# Design review: a minibinder against a Trichonephila clavata Sm domain-containing protein

The target was an Sm domain-containing protein from Trichonephila clavata, possibly one domain of it: MSATVDNVPIVNPRPFLRSLVGKWVIMKLKWGLTLKGRLVISDQYVNIQLDLVEIYDGETLLSHTHTILIRCNSMVYIHELHDEECEKIVSNWQSRGEFHEIQQQG

The starting design was a 91-residue minibinder: EIEFFILKNLKGDEISDIKIIYSGKGNEKIIEKLEKLIKNRPKAKEILKKLVKEEKDEFKEFYKKYGVKKYTIMIEFSEEEFKEFIKEILK

This is the structural model for those sequences.
């Protein structure tokens, strides 16, 4: 029991993470904060770069930043944001006048 | 009851933005004073640069491959570590 709980069965995360590149994601950190942003890079060590990031404690927005680097061992889970939340986060960044990601379709 | 610092690096060890994430309630005025205190102390920047460098070593291959120049990292302080940090920068 304890080994299974502490070591939730791990699907190979690299194909899943690659499928998320370019998408808006929500990531839970092990000490309780939540990040919402666009997944830009995931490397072979599961280090992660998110762009256009909002940092939350529960539903409270604490801070925002253009780019954050997260180590694998800080992540509890990650999944794609729902369309309505994507619209909200894009709107937030547009209102700040700092949203350039859409115009840099590379 | 300060739990986290959010630091923004522009270029290697340079620190441009400092935000304290505070878990307690009713202490926002103290947090604002602490943020200003830290930003205005050269010793704080020196200590934070060391912590950034240590954290950056964990991303060594990432930096080499992708060349990220402008980014944020999170530095976690326990309450005891934060007290020692403040004590050190006030010397």
């Amino acid at each position: 029991m304890s080994a299974t709980v502490d070591n939730v069965p791990i699907v190979n995360p690299r194909p899943f993470l690659r499928s998320l590149v370019g998408k808006w994601v929500i990531m839970k950190l092990k000490w309780g904060l939540t990040l919402k942003g666009r997944l830009v890079i995931s490397d072979q060590y599961v280090n992660i770069q998110l762009d256009l990031v909002e940092i939350y404690d529960g539903e409270t927005l604490l801070s925002h930043t253009h780019t954050i680097l997260i180590r694998c061992n800080s992540m509890v889970y990650i999944h794609e944001l729902h369309d309505e939340e994507c619209e909200k986060i894009v709107s937030n960044w547009q209102s700040r006048g700092e949203f350039h990601e859409i115009q840099q379709q590379g | 009851e300060i739990e986290f610092f959010i630091l923004k690096n522009l270029k290697g060890d340079e620190i441009s933005d400092i935000k304290i994430i505070y878990s307690g309630k009713g202490n926002e005025k103290i947090i604002e004073k602490l943020e200003k205190l830290i930003k205005n102390r050269p010793k704080a920047k020196e200590i934070l640069k060391k912590l950034v460098k240590e954290e950056k070593d964990e991303f060594k291959e990432f930096y080499k491959k992708y060349g990220v120049k402008k980014y944020t990292i999170m530095i976690e302080f326990s309450e005891e570590e934060f007290k020692e940090f403040i004590k050190e920068i006030l010397k």

The site lay mostly on the target's strands. In the starting model, the binder's third strand paired with the target backbone at T67 and L69, and its second helix covered target I41, N47, L69, I70 and R71. Other binder side chains reached a hydrophobic stretch that included target W31, L33, I55 and L62.

Nothing was measured in a lab: every structure and outcome here was computed. Edits always refer to binder positions.

## Round 1: F59I+Y71L

When it came to F59I+Y71L, predicted binding got worse. Binder F59 had rested against target N47, L69, I70 and R71, and binder Y71 against L69. The variant could not be placed reliably. Trading two rings for smaller aliphatic side chains may have left the surface around target L69 poorly covered.

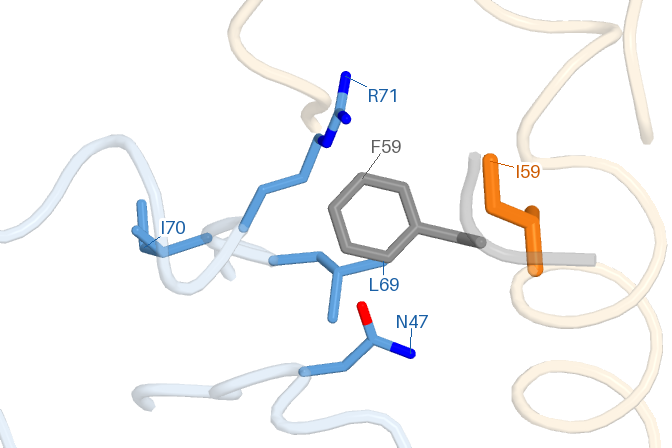
F59I beside target N47, L69, I70 and R71, with the old side chain gray, the new one orange and target residues blue. In every panel, a dashed line is a polar contact in that particular model; only those that persist from model to model count as bonds in the text.

## Round 2: I21L+S23K+Y71I

What I21L+S23K+Y71I did to predicted binding, relative to the starting design, was reduce it. Binder I21 had touched target I55 and L62, binder Y71 had touched L69, and binder S23 had no consistent partner. With no dependable model of the new complex, the loss could not be traced to any one edit.

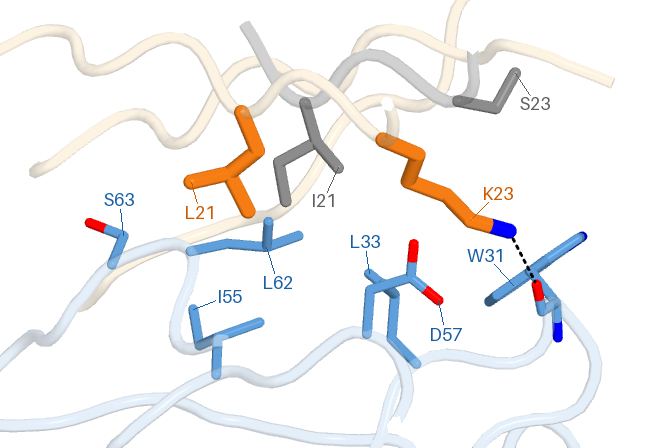
I21L and S23K with target W31, L33, I55, D57, L62 and S63.

## Round 3: F62R+Y66K

Next came F62R+Y66K. It hurt predicted binding. On the binder's second helix, F62 had covered target I41, D43, N47, Q49 and L69, while Y66 also leaned on I41. No clear binding mode emerged for the variant. Flexible, charged side chains were probably poor replacements for rings around an isoleucine.

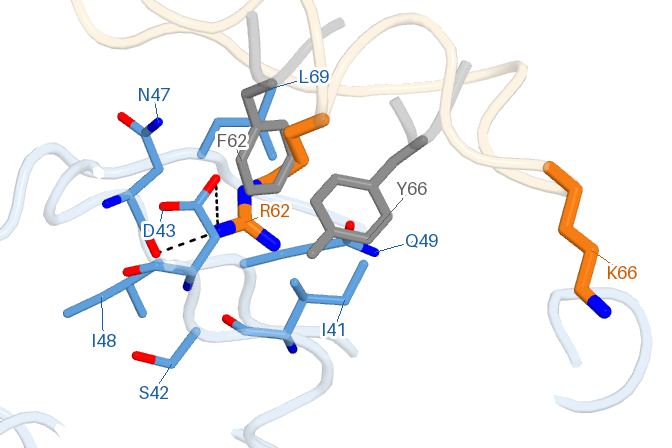
F62R and Y66K near target I41, D43, N47, Q49 and L69.

## Round 4: F4Y+F59A

With F4Y+F59A, modelled binding weakened, and the starting design remained the running best. Binder F4, on the first strand, had no regular target contact, whereas alanine at 59 removed the ring that met target N47, L69, I70 and R71. That removal seemed the likelier cause, although the variant's placement was uncertain.

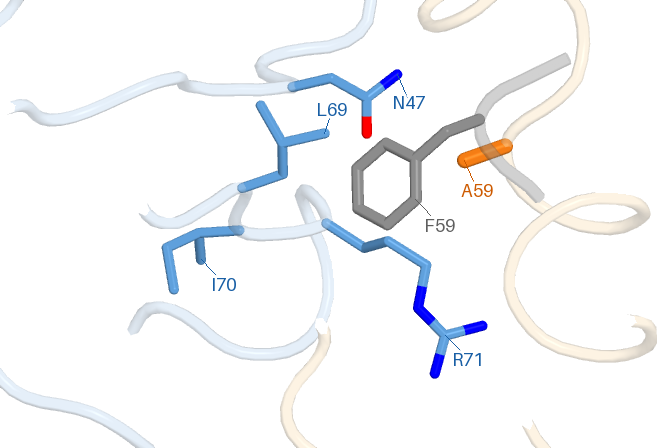
F59A with target N47, L69, I70 and R71.

## Round 5: I21L+S23K+N27D

What I21L+S23K+N27D did to predicted binding was improve it greatly, and all three edits were carried forward. On the binder's second strand, L21 kept target I55 and L62 and added S63. Binder K23 reached from its loop to lie against target L33 and hydrogen-bond to the backbone of W31, a job suited to lysine's long hydrocarbon stem and amine tip. Binder position 27 had no lasting contact before or after.

Round 2 had shared I21L and S23K, so the contrast suggested that Y71I had been harmful, that N27D helped indirectly, or both.

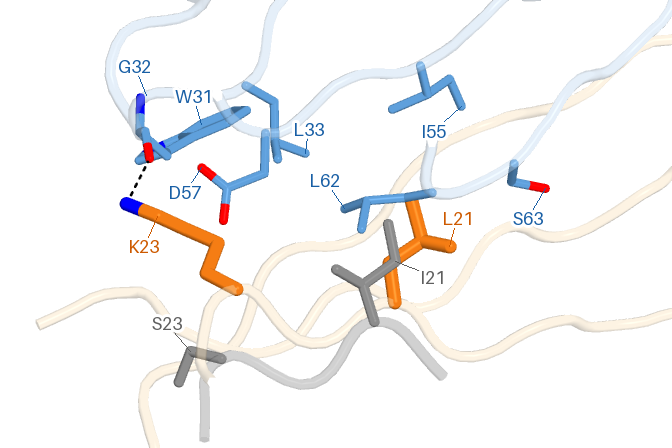
I21L and S23K among target W31, G32, L33, I55, D57, L62 and S63.

## Round 6: E54K+F59L+Y66N

This round tried E54K+F59L+Y66N. It lowered predicted binding against the new running best. Binder L59 retained target N47 and L69 but lost the ring's reach to I70 and R71, and binder N66 only grazed target I41, where tyrosine had sat firmly. Binder position 54 stayed off the interface. Thinner packing along the helix was a plausible explanation.

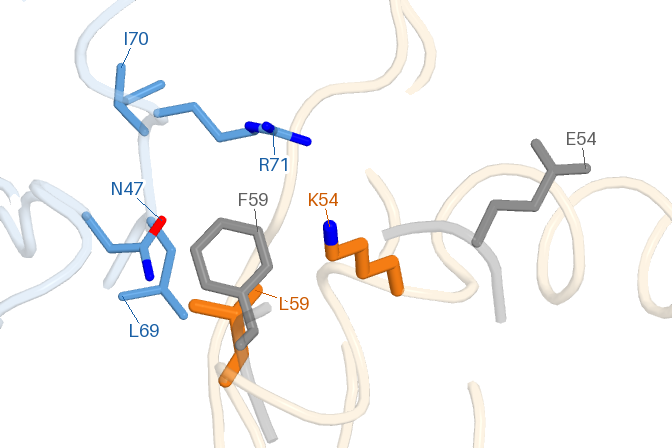
F59L and E54K, shown with target N47, L69, I70 and R71.

## Round 7: E55L+E58L+I73T

When it came to E55L+E58L+I73T, computed binding got far worse. Binder E55 and E58 had both formed salt bridges with target R71, which leucine cannot do, and binder I73 had only brushed target L69. The variant gave no trustworthy complex. Lost charge pairing may have been responsible, though threonine could also have unsettled the binder's third strand.

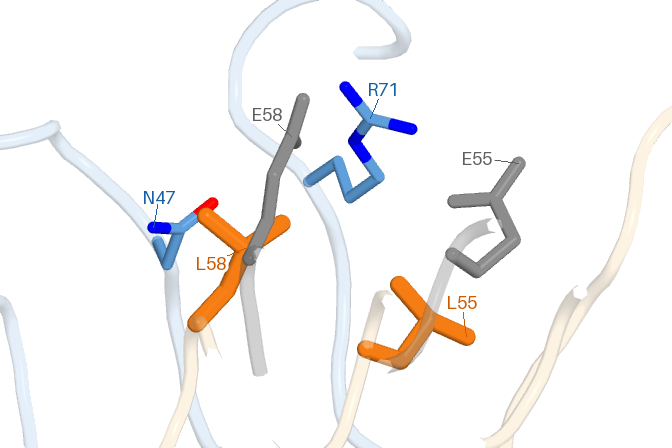
E58L and E55L near target N47 and R71.

## Round 8: E55W+F59P+T72K

The effect of E55W+F59P+T72K on predicted binding was to reduce it sharply. Binder E55 had paired with target R71, next to the F59 ring. Binder T72 had hydrogen-bonded to target T65, touched I68 and made the backbone pairing with T67 and L69. The new arrangement was unresolved, and each edit was suspect: tryptophan removed a charge, proline tends to break helices, and lysine lacks threonine's compact, strand-favoring shape.

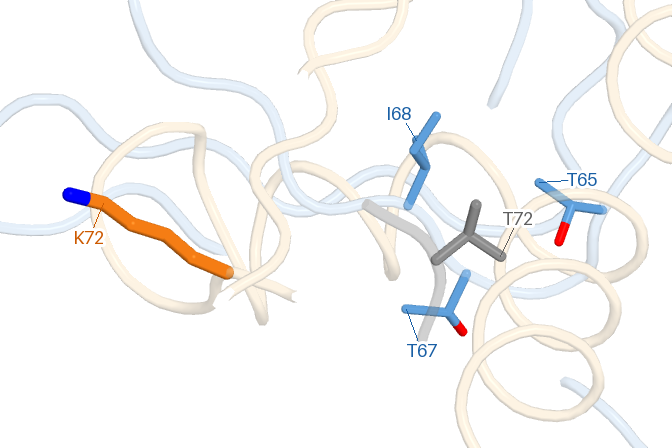
T72K laid onto the earlier design's pose, with target T65, T67 and I68.

## Round 9: K19L+E58K+Y71F

The next variant was K19L+E58K+Y71F. It hurt modelled binding. Binder K58 still touched target R71, but a like charge replaced the salt bridge. Binder F71 kept tyrosine's contacts with target T67 and L69, and binder position 19 went from grazing target S63 to grazing I55 and I68.

The whole binder also shifted. Its L21 left target I55 and L62 for W31, its K23 lost the hydrogen bond to W31, and its F4 and I6 picked up target L33 and L62, respectively. The charge reversal may have contributed, but it was not tested alone.

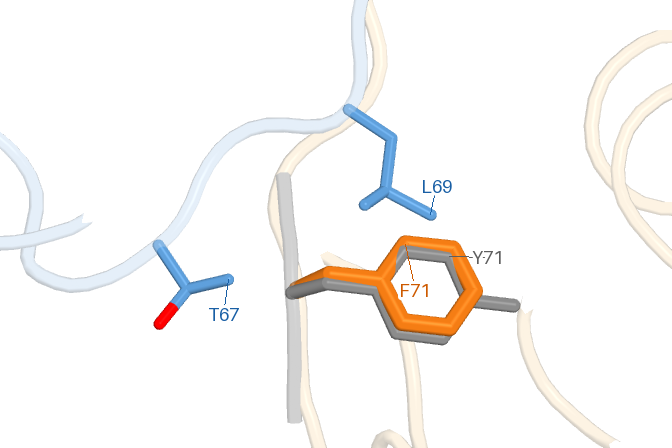
Y71F beside target T67 and L69.

## Round 10: L7T+Y22M+Y66M

With L7T+Y22M+Y66M, predicted binding fell steeply. Binder L7, on the first strand, had sat against target I55, binder Y66 against I41, and binder Y22 had skimmed L62. The variant had no reliable placement, so weaker hydrophobic packing at two separate parts of the site was only a possible reading.

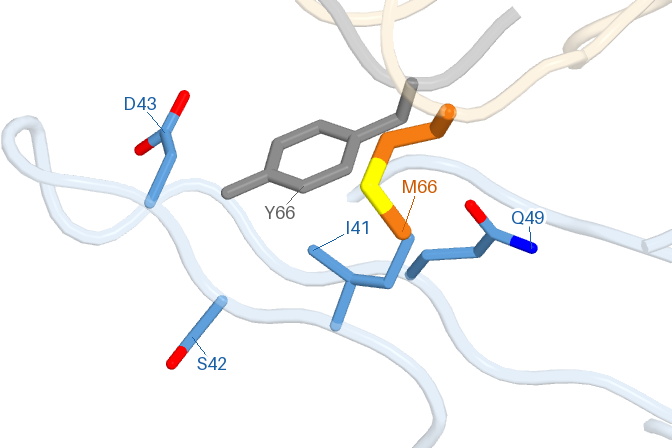
Y66M laid onto the earlier design's pose, with target I41, S42, D43 and Q49.

## Round 11: F4Y+D13K

What F4Y+D13K did to computed binding, relative to the running best, was reduce it greatly. Neither binder position, one on the first strand and one in a loop, held a consistent target contact before or after. The contacts did not explain this result.

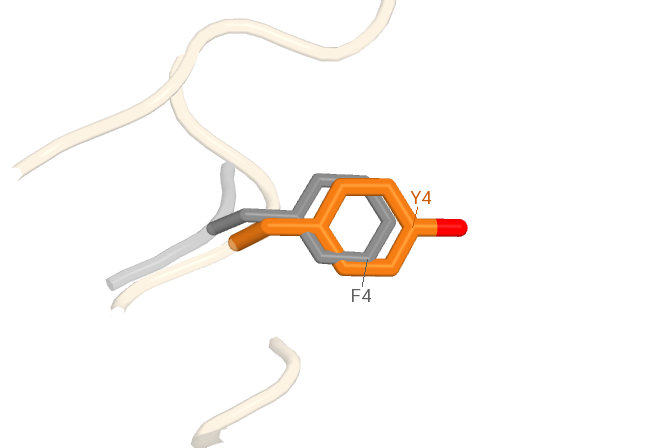
F4Y, with no target residue close enough to be drawn.

## Round 12: K23H+F59S

Then came K23H+F59S. It badly hurt predicted binding. Binder K23 had engaged target L33 and the W31 backbone, and binder F59 had spanned target N47, L69, I70 and R71. No convincing complex was obtained. Histidine may have lacked lysine's reach, and a small, polar serine was unlikely to fill the space left by phenylalanine.

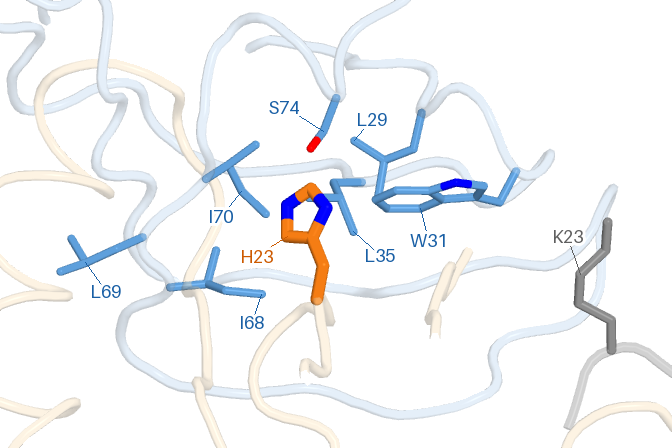
K23H laid onto the earlier design's pose, with target residues including L29, W31, L35 and I68.

## Round 13: F5S+E58D

When it came to F5S+E58D, modelled binding got much worse. Binder F5 had pressed against target W31 and L33 from the first strand, and serine scarcely reached either. Binder D58, although shorter than glutamate, preserved both the contact and the salt bridge with target R71. That pointed to the lost ring as the likelier cause, without isolating it.

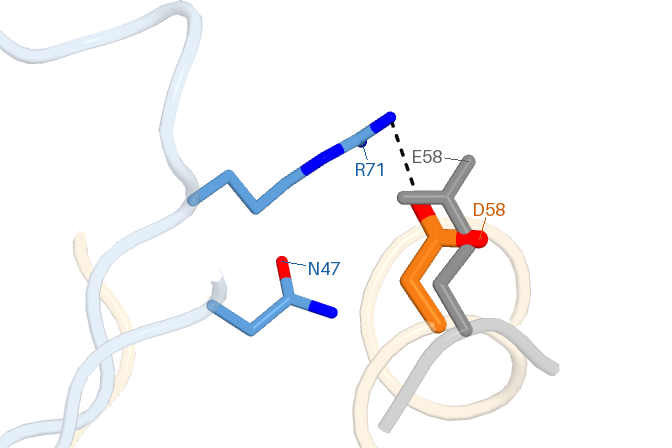
E58D beside target N47 and R71.

## Round 14: Y63K+V68I

What Y63K+V68I did to predicted binding was improve it by a wide margin, and both edits joined the running best. On the second helix, binder Y63 had lacked a regular partner, whereas K63 lay against target L69. In the following loop, binder V68 had only skimmed target Q49 and T67, while the larger isoleucine also settled on L69. Binder F62 gave up its own contact with that leucine. Enclosing target L69 with two more aliphatic side chains may have produced the gain, but the credit belonged to the pair.

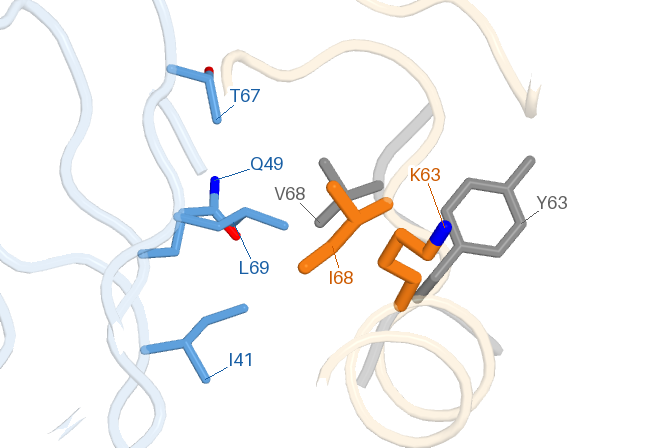
V68I and Y63K with target I41, Q49, T67 and L69.

## Round 15: E46K+F59A

This round tried E46K+F59A. It cut predicted binding severely. Binder F59 had covered target L69, I70 and R71, while alanine managed only a glancing contact with N47. Elsewhere, binder I2 lost target W31. Binder position 46 stayed away from the target, so the missing ring again looked the more likely cause, as in round 4.

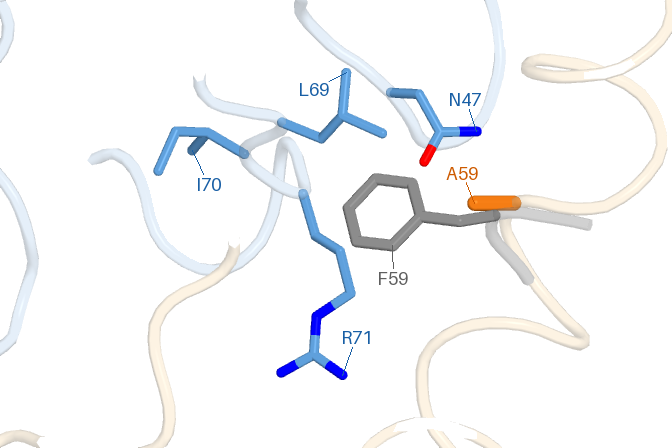
F59A near target N47, L69, I70 and R71.

## Round 16: K23R+F59V+E76W

With K23R+F59V+E76W, computed binding got worse. Binder R23 kept lysine's contacts, including the hydrogen bond to the target W31 backbone, and added target G32 and a salt bridge with D57. Binder W76 touched target W31 as glutamate had, though binder I2 lost that contact. Binder V59 no longer engaged the target, a loss that may have outweighed anything arginine offered.

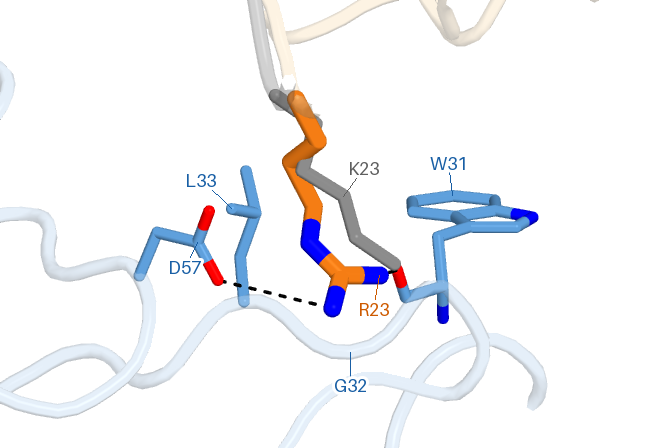
K23R with target W31, G32, L33 and D57.

## Round 17: K23R+K56F+F59M

The effect of K23R+K56F+F59M on predicted binding was to reduce it. Binder R23 again formed a salt bridge with target D57, and binder F56 rested on target R71 where lysine had brought a like charge close. Both looked favorable locally. Binder M59, however, touched target N47 and L69 while losing I70 and R71, suggesting that a flexible chain was an incomplete substitute for the flat ring.

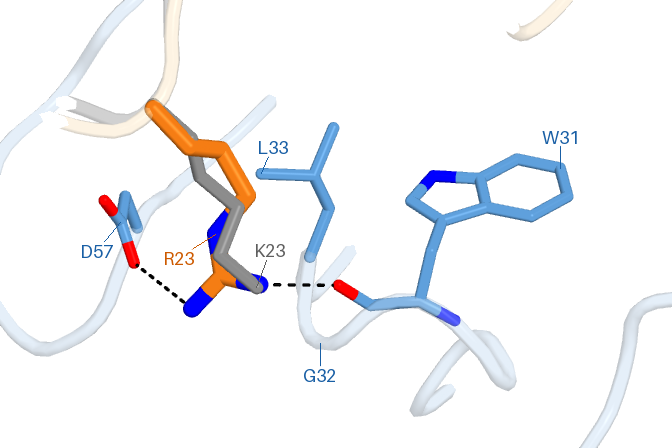
K23R beside target W31, G32, L33 and D57.

## Round 18: K23M+F59Q+F62G

The next variant was K23M+F59Q+F62G. It hurt modelled binding greatly, and no dependable complex emerged. Methionine could not donate binder K23's side-chain hydrogen bond to target W31. The other edits removed both phenylalanines that had covered target L69, I70 and R71 on one side and I41, D43, N47, I48 and Q49 on the other. Glycine may also have loosened the helix.

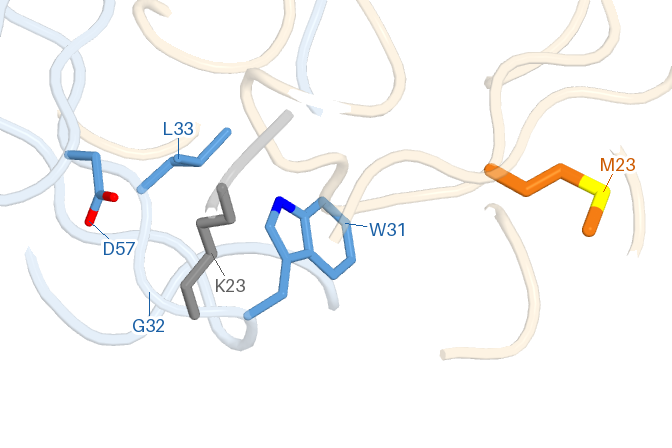
K23M laid onto the earlier design's pose, with target W31, G32, L33 and D57.

## The final design and what the target wants

The overall best was the round 14 design, carrying I21L+S23K+N27D+Y63K+V68I: EIEFFILKNLKGDEISDIKILYKGKGDEKIIEKLEKLIKNRPKAKEILKKLVKEEKDEFKEFKKKYGIKKYTIMIEFSEEEFKEFIKEILK

It was predicted to bind far better than the start, and its interface was modelled with confidence.

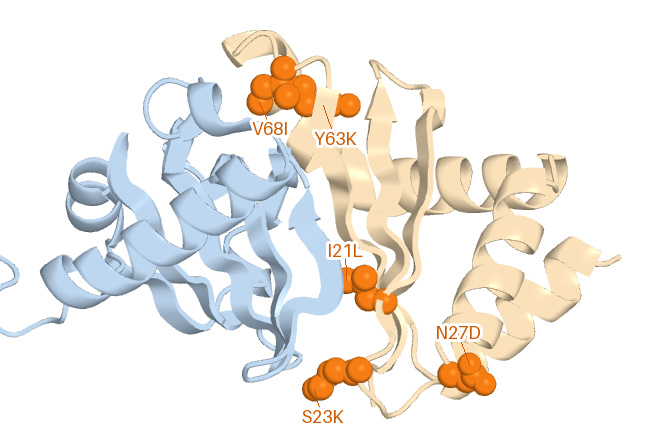
The whole final complex, with the target pale blue, the binder pale orange and side chains that differ from the start as orange spheres.

The predictions favored a binder that paired a strand with the target and packed hydrophobic side chains around it. Binder T72 supplied the pairing with target T67 and L69, along with a hydrogen bond to T65. Binder K63, I68 and Y71 surrounded target L69, which appeared to suit generous nonpolar coverage.

On the second helix, the predictions favored aromatic rings at binder 59, 62 and 66, with F59 over target L69, I70 and R71 and the other two around I41. Every variant that replaced F59 fared worse, though each carried other edits. Target R71 appeared to want an acidic partner, supplied in the final design by binder E58.

Around target W31, L33, I55 and L62, the favored design used hydrophobic binder F5, L7, L21 and M74, plus a long hydrogen-bond donor at 23 to reach the W31 backbone. Lysine filled that role. Arginine made the same bond but appeared only alongside F59 edits, so its value remained open.

The predictions argued against variants that shrank the interface rings or made them polar, stripped the acids near target R71, or put proline or glycine in the second helix. They also favored caution away from the interface, where F4Y+D13K carried a large predicted cost without either residue steadily touching the target.